The target is a YhcH/YjgK/YiaL family protein from Enterococcus.

Target sequence: MLFSSVQDLQKSLDLATDLAKVEEFIKNFTMDQFEAGTSIQVADNIKANLIEYQTKTQEEGFWEAHKKMIDVHYILQGSELADLDFTDSLEKGEYQPEREMYELFGEPSDTIRLDTTNNFLLLFPDEAHRTGVKVGESETLRKIVFKIEK

Starting minibinder sequence: GRADELVSAESSRDPRRGEIFFTFRFASGREVRYRVRRLPGRLRATITFEKDGRDYTLALELSAEKARRLRDPARLREFLRRHAENIARYLIQ

Predicted starting complex, target first:
Amino acid sequence: MLFSSVQDLQKSLDLATDLAKVEEFIKNFTMDQFEAGTSIQVADNIKANLIEYQTKTQEEGFWEAHKKMIDVHYILQGSELADLDFTDSLEKGEYQPEREMYELFGEPSDTIRLDTTNNFLLLFPDEAHRTGVKVGESETLRKIVFKIEK
Amino acid sequence: GRADELVSAESSRDPRRGEIFFTFRFASGREVRYRVRRLPGRLRATITFEKDGRDYTLALELSAEKARRLRDPARLREFLRRHAENIARYLIQ
């Protein structure tokens, strides 16, 4: 897992091919292009999903992890908490190939805040995350979730 | 590809700059290196590795809570060891 600001990513991206494509997409993205529920092909192996929801309680959320995809979460608007762990610390559910995910159960080892300042989260395959958790009151969150297949 | 196994981990300190260095070496001969600085309320690392004849540099910043949990150097090494395995598996291979 990598947690940073997009400015720190920009300093590094000239050296990493797939992350450079993500950074280029972000650099050219404006909010008038946002349409919730759409998916944009960024490269042969990279999709950008435009996501909007109301943040919810931790109990209303669920842990998930992926076997194939690297996730990059980029916050456009609002704030959320993300619970994070390595998957070997949690009880694993069955893999759902049609969703390319599996659920997990257990307590978090870390929780971070994502917002428009600390707006970048990279998750490797088999890294557990529970996102969408409200910081205070429920609010509208808008983000891009990039799915990178290696 | 087959997951590359960690074969050694080395650390050193620069007390004049308050920096800690880790080098994780893998069976393939690949290395992932960390230059770690502890800042007020956070931990920042520069990550370097080679892929396809080119050198890459990434930044890692950990939250105040995670930085507090990783105050112990042994815990920091173990976290970075696991992180380096992901770098090797998913960004180098």

All structures and binding effects described here were computed rather than measured.

## Trial 1

The first edit was E61→W, in the binder's fifth strand. The starting design had no reliable pose, so E61 had no known partners. The change decreased the binder's predicted affinity, and the starting design remained the running best. The variant could not be placed reliably either, leaving no contacts to explain the decline.

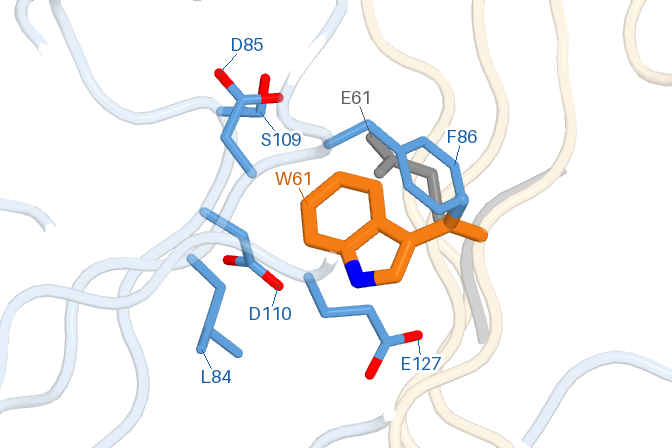
E61→W with target residues F86, S109 and D110, the old binder laid onto the new pose (old side chain gray, new one orange, target blue). Here and below, any dashes link polar atoms that lie close in one sampled model; the discussion ignores those that don't recur across predictions.

## Trial 2

A59→P in the fifth strand was paired with E65→R in the first helix, neither site having established contacts. Predicted affinity improved, and both edits were carried forward. A defined pose emerged, with P59 against the target's S4 and L9, and R65 grazing target residues P108 to T111. Proline's ring may have suited the small patch, and arginine the acidic D110 nearby, but their contributions could not be separated.

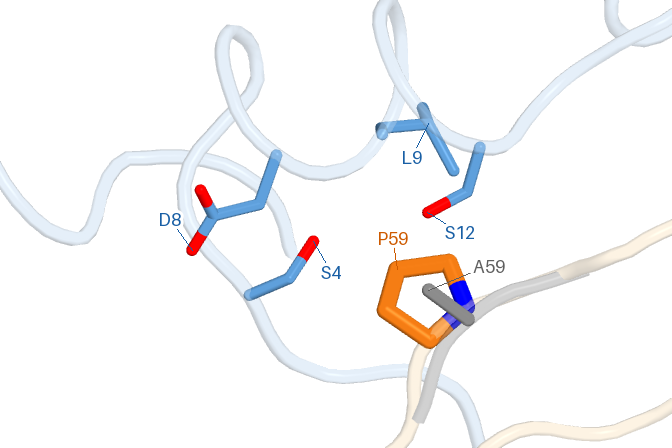
A59→P with target residues S4, D8, L9 and S12.

## Trial 3

R54→I replaced a fifth-strand arginine that formed a salt bridge with the target's D14. Y90→M, in the second helix, replaced a ring resting on the target's I70, F124 and P125. In silico, affinity declined sharply relative to the running best, and the pair was dropped. No dependable pose remained. Losing the charge pair, the ring's packing or both could have been responsible.

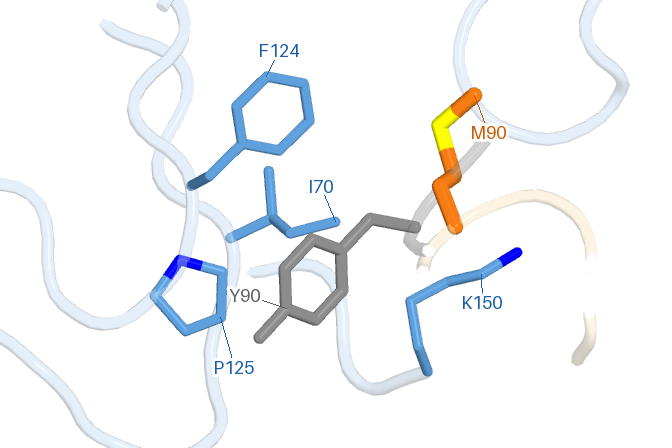
Y90→M with target residues I70, F124, P125 and K150, the variant laid onto the earlier design's pose.

## Trial 4

I47→M altered a fourth-strand residue that just brushed the target's L2, while Y90→R again removed the ring from the target's I70, F124 and P125. Modelling suggested that the pair severely hindered recognition, and it was discarded. The pose became uncertain. Arginine may have been repelled by the target's nearby K150, though I47→M could also have contributed.

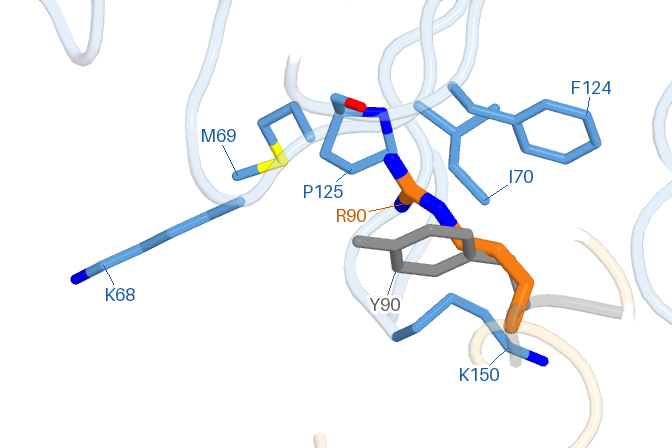
Y90→R with target residues I70, F124, P125 and K150, the variant laid onto the earlier design's pose.

## Trial 5

P59→V and R65→L revisited the proline on the target's S4 and L9 and the arginine skimming its P108 to T111. The short version was likely no change in binding, so the running best stood. V59 only grazed the target's L2, F3 and D8, L65 found no lasting partner, and binder L58 left target L19. Apparently neither proline nor arginine was indispensable.

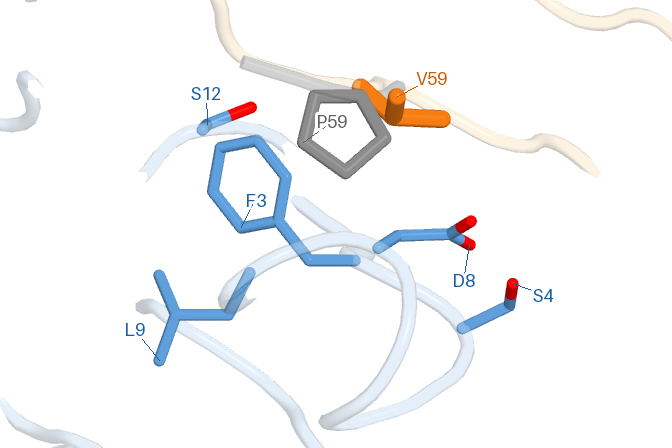
P59→V with target residues F3, S4, D8 and L9.

## Trial 6

R54→M removed the arginine paired with the target's D14. E61→Q changed a residue whose backbone hydrogen-bonded to that of the target's F3. Together they left predicted affinity about the same and were not kept. M54 made no stable contact, but Q61 retained the backbone bond, lay against the target's F3 and S4, and hydrogen-bonded to its N118. Binder H83 also met target M1. Either the salt bridge mattered little or these gains offset it.

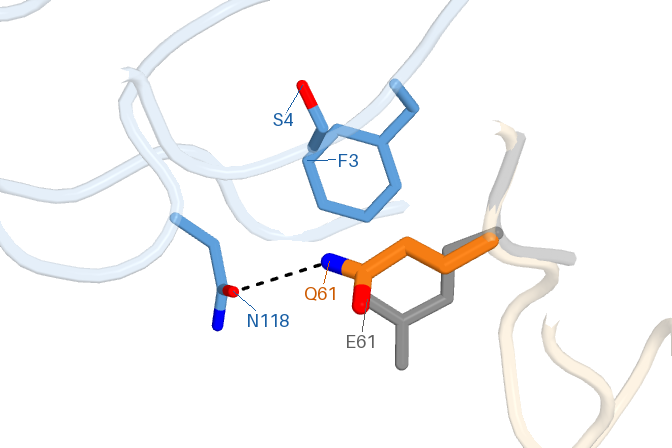
E61→Q with target residues F3, S4 and N118.

## Trial 7

Y90→P and L91→F changed neighbours in the second helix. Both had touched the target's F124, and Y90 also its I70 and P125. Computed affinity worsened greatly, and neither edit was retained. The variant had no trustworthy pose. Proline lacks the backbone NH that a helix needs, and phenylalanine may have crowded the site, so either could have disturbed the fit.

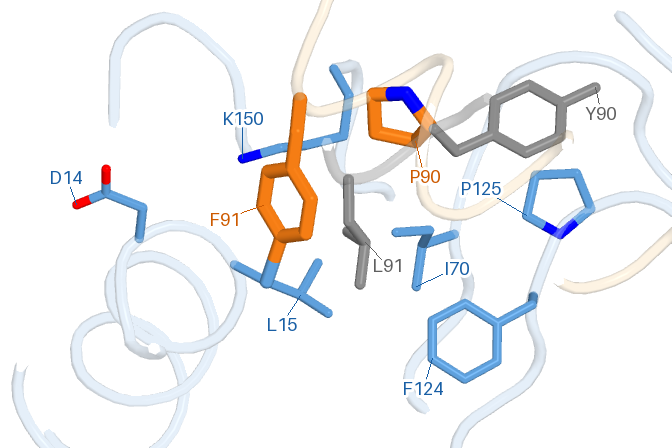
Y90→P and L91→F with target residues L15, I70, F124 and P125.

## Trial 8

Y56→G removed a fifth-strand ring that lay across the target's D14, L15 and A16 and hydrogen-bonded to the L15 backbone. In silico, affinity improved greatly, making this the running best. G56 hardly touched the target, and binder N86 lost a hydrogen bond to target E127. However, binder F49 now reached the target's L15 and A16, and binder K51 its L15. Despite its own contacts, the tyrosine had probably kept this target loop from settling against the fourth strand.

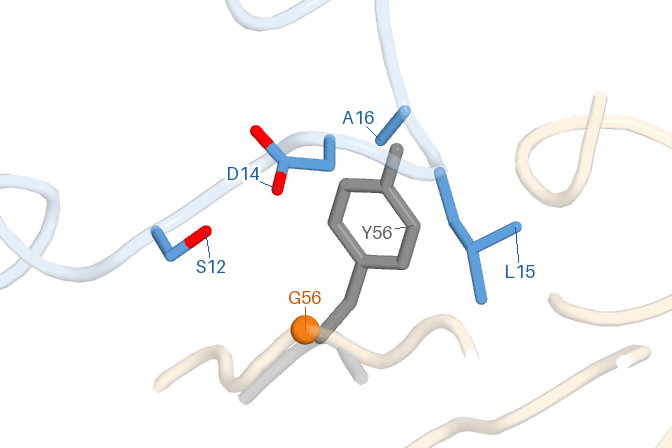
Y56→G with target residues S12, D14, L15 and A16.

## Trial 9

I92→L changed a residue in the binder's terminal loop that leaned on the target's L15. Modelling suggested that it hindered recognition, so isoleucine stayed. L92 held no consistent contact. Although binder N86 regained its bond to target E127, the binder's F49, T57 and L58 lost the target's A16, K11 and L13, respectively. The two side chains are isomers, so branching close to the backbone probably helped seat this loop.

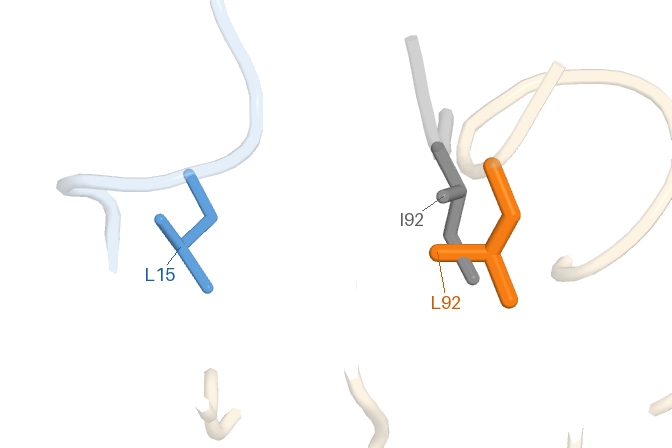
I92→L with target residue L15.

## Trial 10

L91→E replaced the helical leucine lying against the target's F124. The short version was likely much worse binding, and the edit was rejected. No reliable pose survived. The target's L2, A16, I70, L122 and F124 made these surroundings hydrophobic, so a carboxylate would probably have had to shed water without gaining a partner.

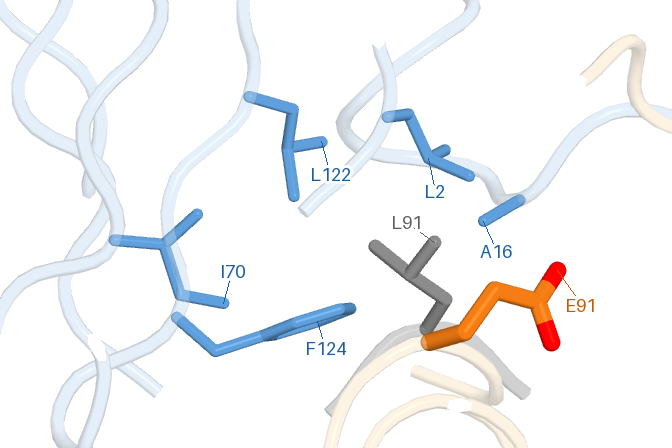
L91→E with target residues L2, A16, I70, L122 and F124.

## Trial 11

L58→V shortened a fifth-strand side chain touching the target's L13 and L19, and L62→T changed one that brushed its M1. The changes did not appreciably alter predicted affinity and were set aside. V58 packed against the target's L2 instead, while T62 had no steady partner. Binder L91 gained target A16 and binder N86 bonded to target D126, but binder E61 came near the like-charged target D8. Gains and losses may have cancelled.

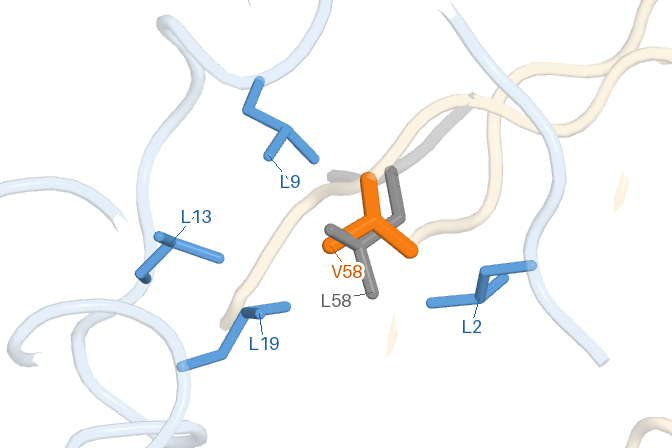
L58→V with target residues L2, L9, L13 and L19.

## Trial 12

D55→E lengthened a fifth-strand residue grazing the target's S12, D14 and L15. H83→N changed a second-helix residue hydrogen-bonded to the backbone of the target's M1. Predicted affinity improved, and both joined the running best. N83 preserved that bond with a smaller side chain, and E55 still brushed the target's S12 and L15 but no longer its D14. Repulsion between the acids may have eased, but such similar contacts explained little.

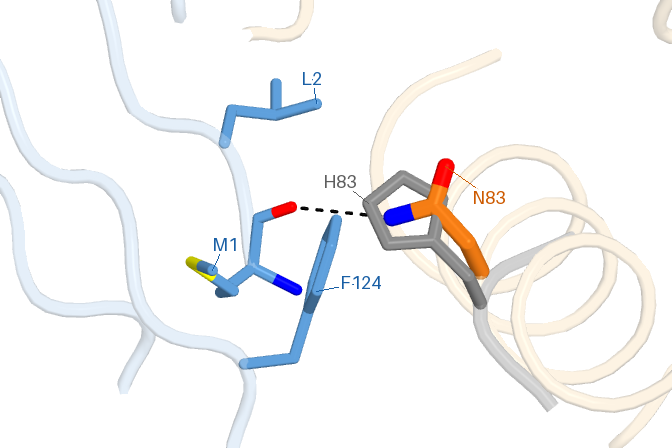
H83→N with target residues M1, L2 and F124.

## Trial 13

E50→K reversed a fourth-strand charge in glancing contact with the target's L15. Y90→E replaced the ring then touching the target's I70, F124, P125 and K150. In silico, affinity improved over the running best, and both edits were kept.

K50 remained peripheral, while E90 stayed against the target's F124 and formed a salt bridge with its K150. Binder T57 bonded to target Q10, binder L60 moved from target L2 to M1, and binder Q93 lost its packing against target L15. Unlike methionine, arginine or proline, glutamate offered the lysine an opposite charge. That plausibly helped, although no edit at position 90 was tested alone.

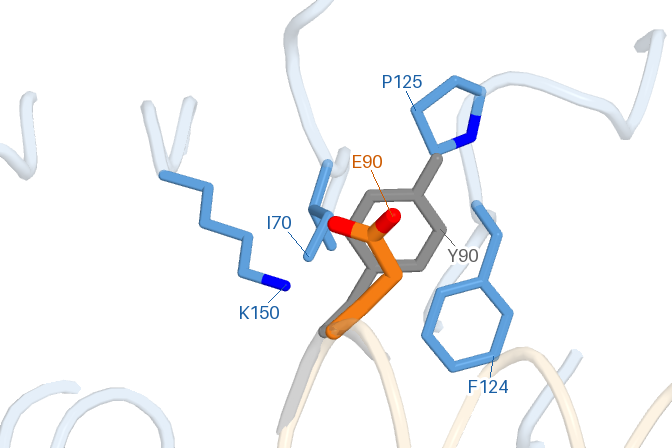
Y90→E with target residues I70, F124, P125 and K150.

## Trial 14

L60→N changed a fifth-strand leucine resting on the target's M1, and R65→N an arginine hydrogen-bonded to the backbone of its P108. Modelling suggested little effect on recognition, so neither was adopted. N60 bonded to the backbone of the target's M1 and F3 and touched its L2, while N65 bonded to its S109 backbone. The binder's T57 and L58 lost the target's Q10 and L2, respectively. The new polar contacts apparently only replaced what was given up.

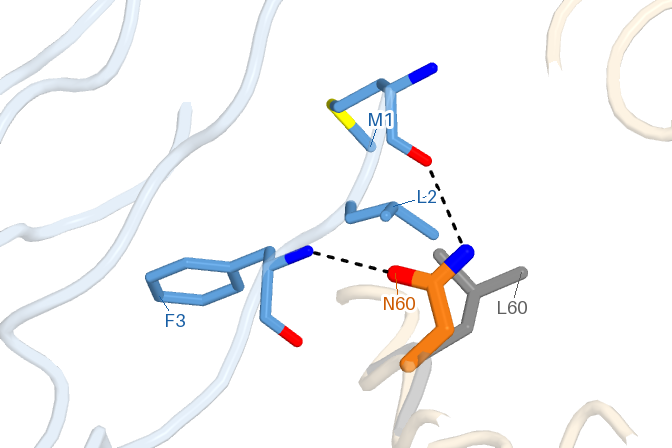
L60→N with target residues M1, L2 and F3.

## Trial 15

E61→Y replaced the glutamate that lay against the target's F3 and shared a backbone hydrogen bond with it. The short version was likely better binding, and the edit was carried forward. Y61 kept that bond, spread over the target's F3, S4, S5 and N118, and hydrogen-bonded to its D8 and S5 backbone. Binder R65 also settled against target S109 and D110, though binder L58 lost target L2.

Tyrosine probably succeeded by combining a broad ring with a hydroxyl, while removing an acid near the target's D8. Glutamine had no ring, and tryptophan, tried before the binder had a defined pose, was bulkier and had no hydroxyl.

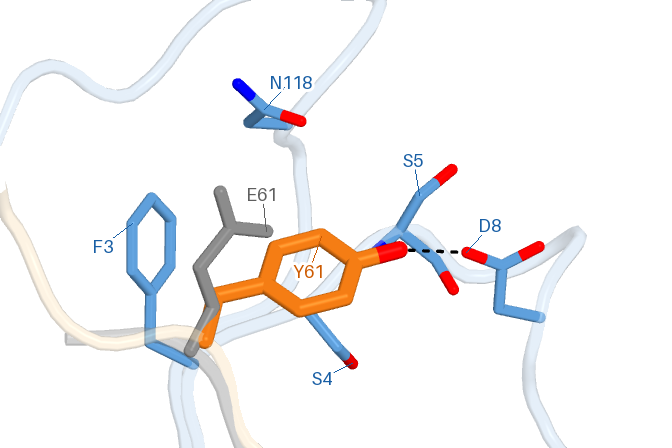
E61→Y with target residues F3, S4, S5, D8 and N118.

## Trial 16

R82→Y replaced a second-helix arginine that lay against the target's F86 and formed salt bridges with its D88 and D126. The change greatly decreased predicted affinity and was not kept. Y82 had no lasting contact, and the pose shifted. Binder Y61 lost target N118, and binder R65 its bonds to the backbone of target P108 and S109. The arginine's charge had probably anchored the whole arrangement.

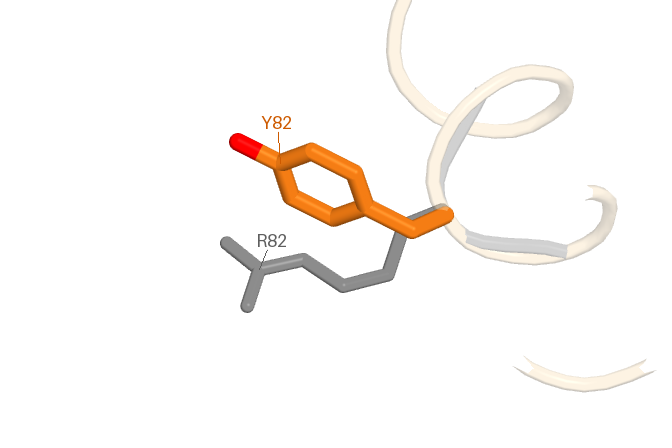
R82→Y, the old binder laid onto the new pose, with no target residue close enough to be drawn.

## Trial 17

R82→Y again removed the arginine from the target's F86, D88 and D126, now alongside N86→I. The binder's N86, one helical turn away, had touched the target's F124 and hydrogen-bonded to its D126. Computed affinity worsened greatly, and the running best stood. No credible pose remained. Isoleucine could not supply the hydrogen bond, but R82→Y was already damaging alone, so the second edit's cost was unclear.

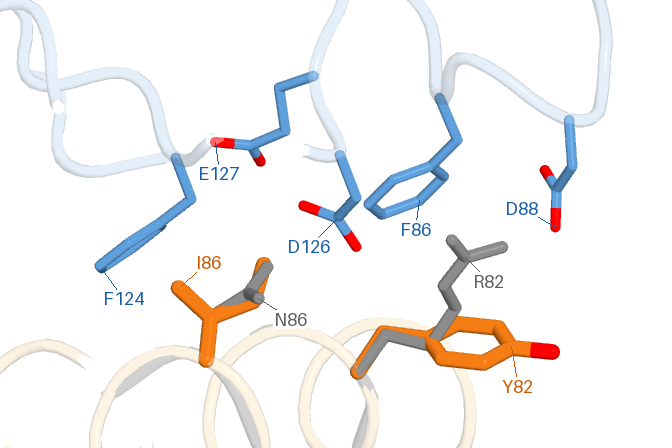
R82→Y and N86→I with target residues F86, D88, F124 and D126, the variant laid onto the earlier design's pose.

## The overall best design

The best design came from trial 15 and carried E50→K, D55→E, Y56→G, A59→P, E61→Y, E65→R, H83→N and Y90→E. It was predicted to bind far better than the start, with a confidently modelled interface.

Final sequence: GRADELVSAESSRDPRRGEIFFTFRFASGREVRYRVRRLPGRLRATITFKKDGREGTLPLYLSARKARRLRDPARLREFLRRNAENIARELIQ

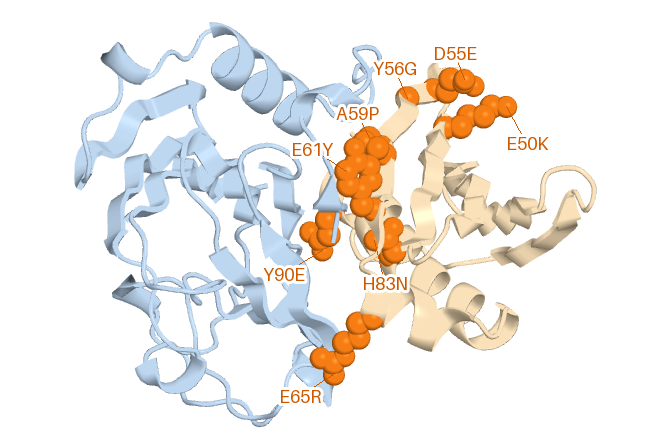
The final complex, with the target pale blue, the binder pale orange and side chains that differ from the start as orange spheres.

## What the predictions favor

Along the binder's fifth strand, the predictions favored tyrosine at 61, pairing with the backbone of the target's F3 and bonding to its D8. They also favored glycine over tyrosine at 56, apparently letting binder F49 and K51 reach the target's L15. Isoleucine suited position 92 better than leucine.

On the second helix, they favored arginine at 82 for the target's D88 and D126, and leucine at 91 for the hydrophobic patch around its A16 and L19. Less directly supported were glutamate at 90 for the target's K150, and asparagines at 83 and 86 for its M1 backbone and D126.

Binder positions 54, 58, 59, 60, 62 and 65 tolerated substitutions in paired edits. The clearest things to avoid were losing the arginine at 82, placing an acid at 91 and keeping a bulky ring at 56.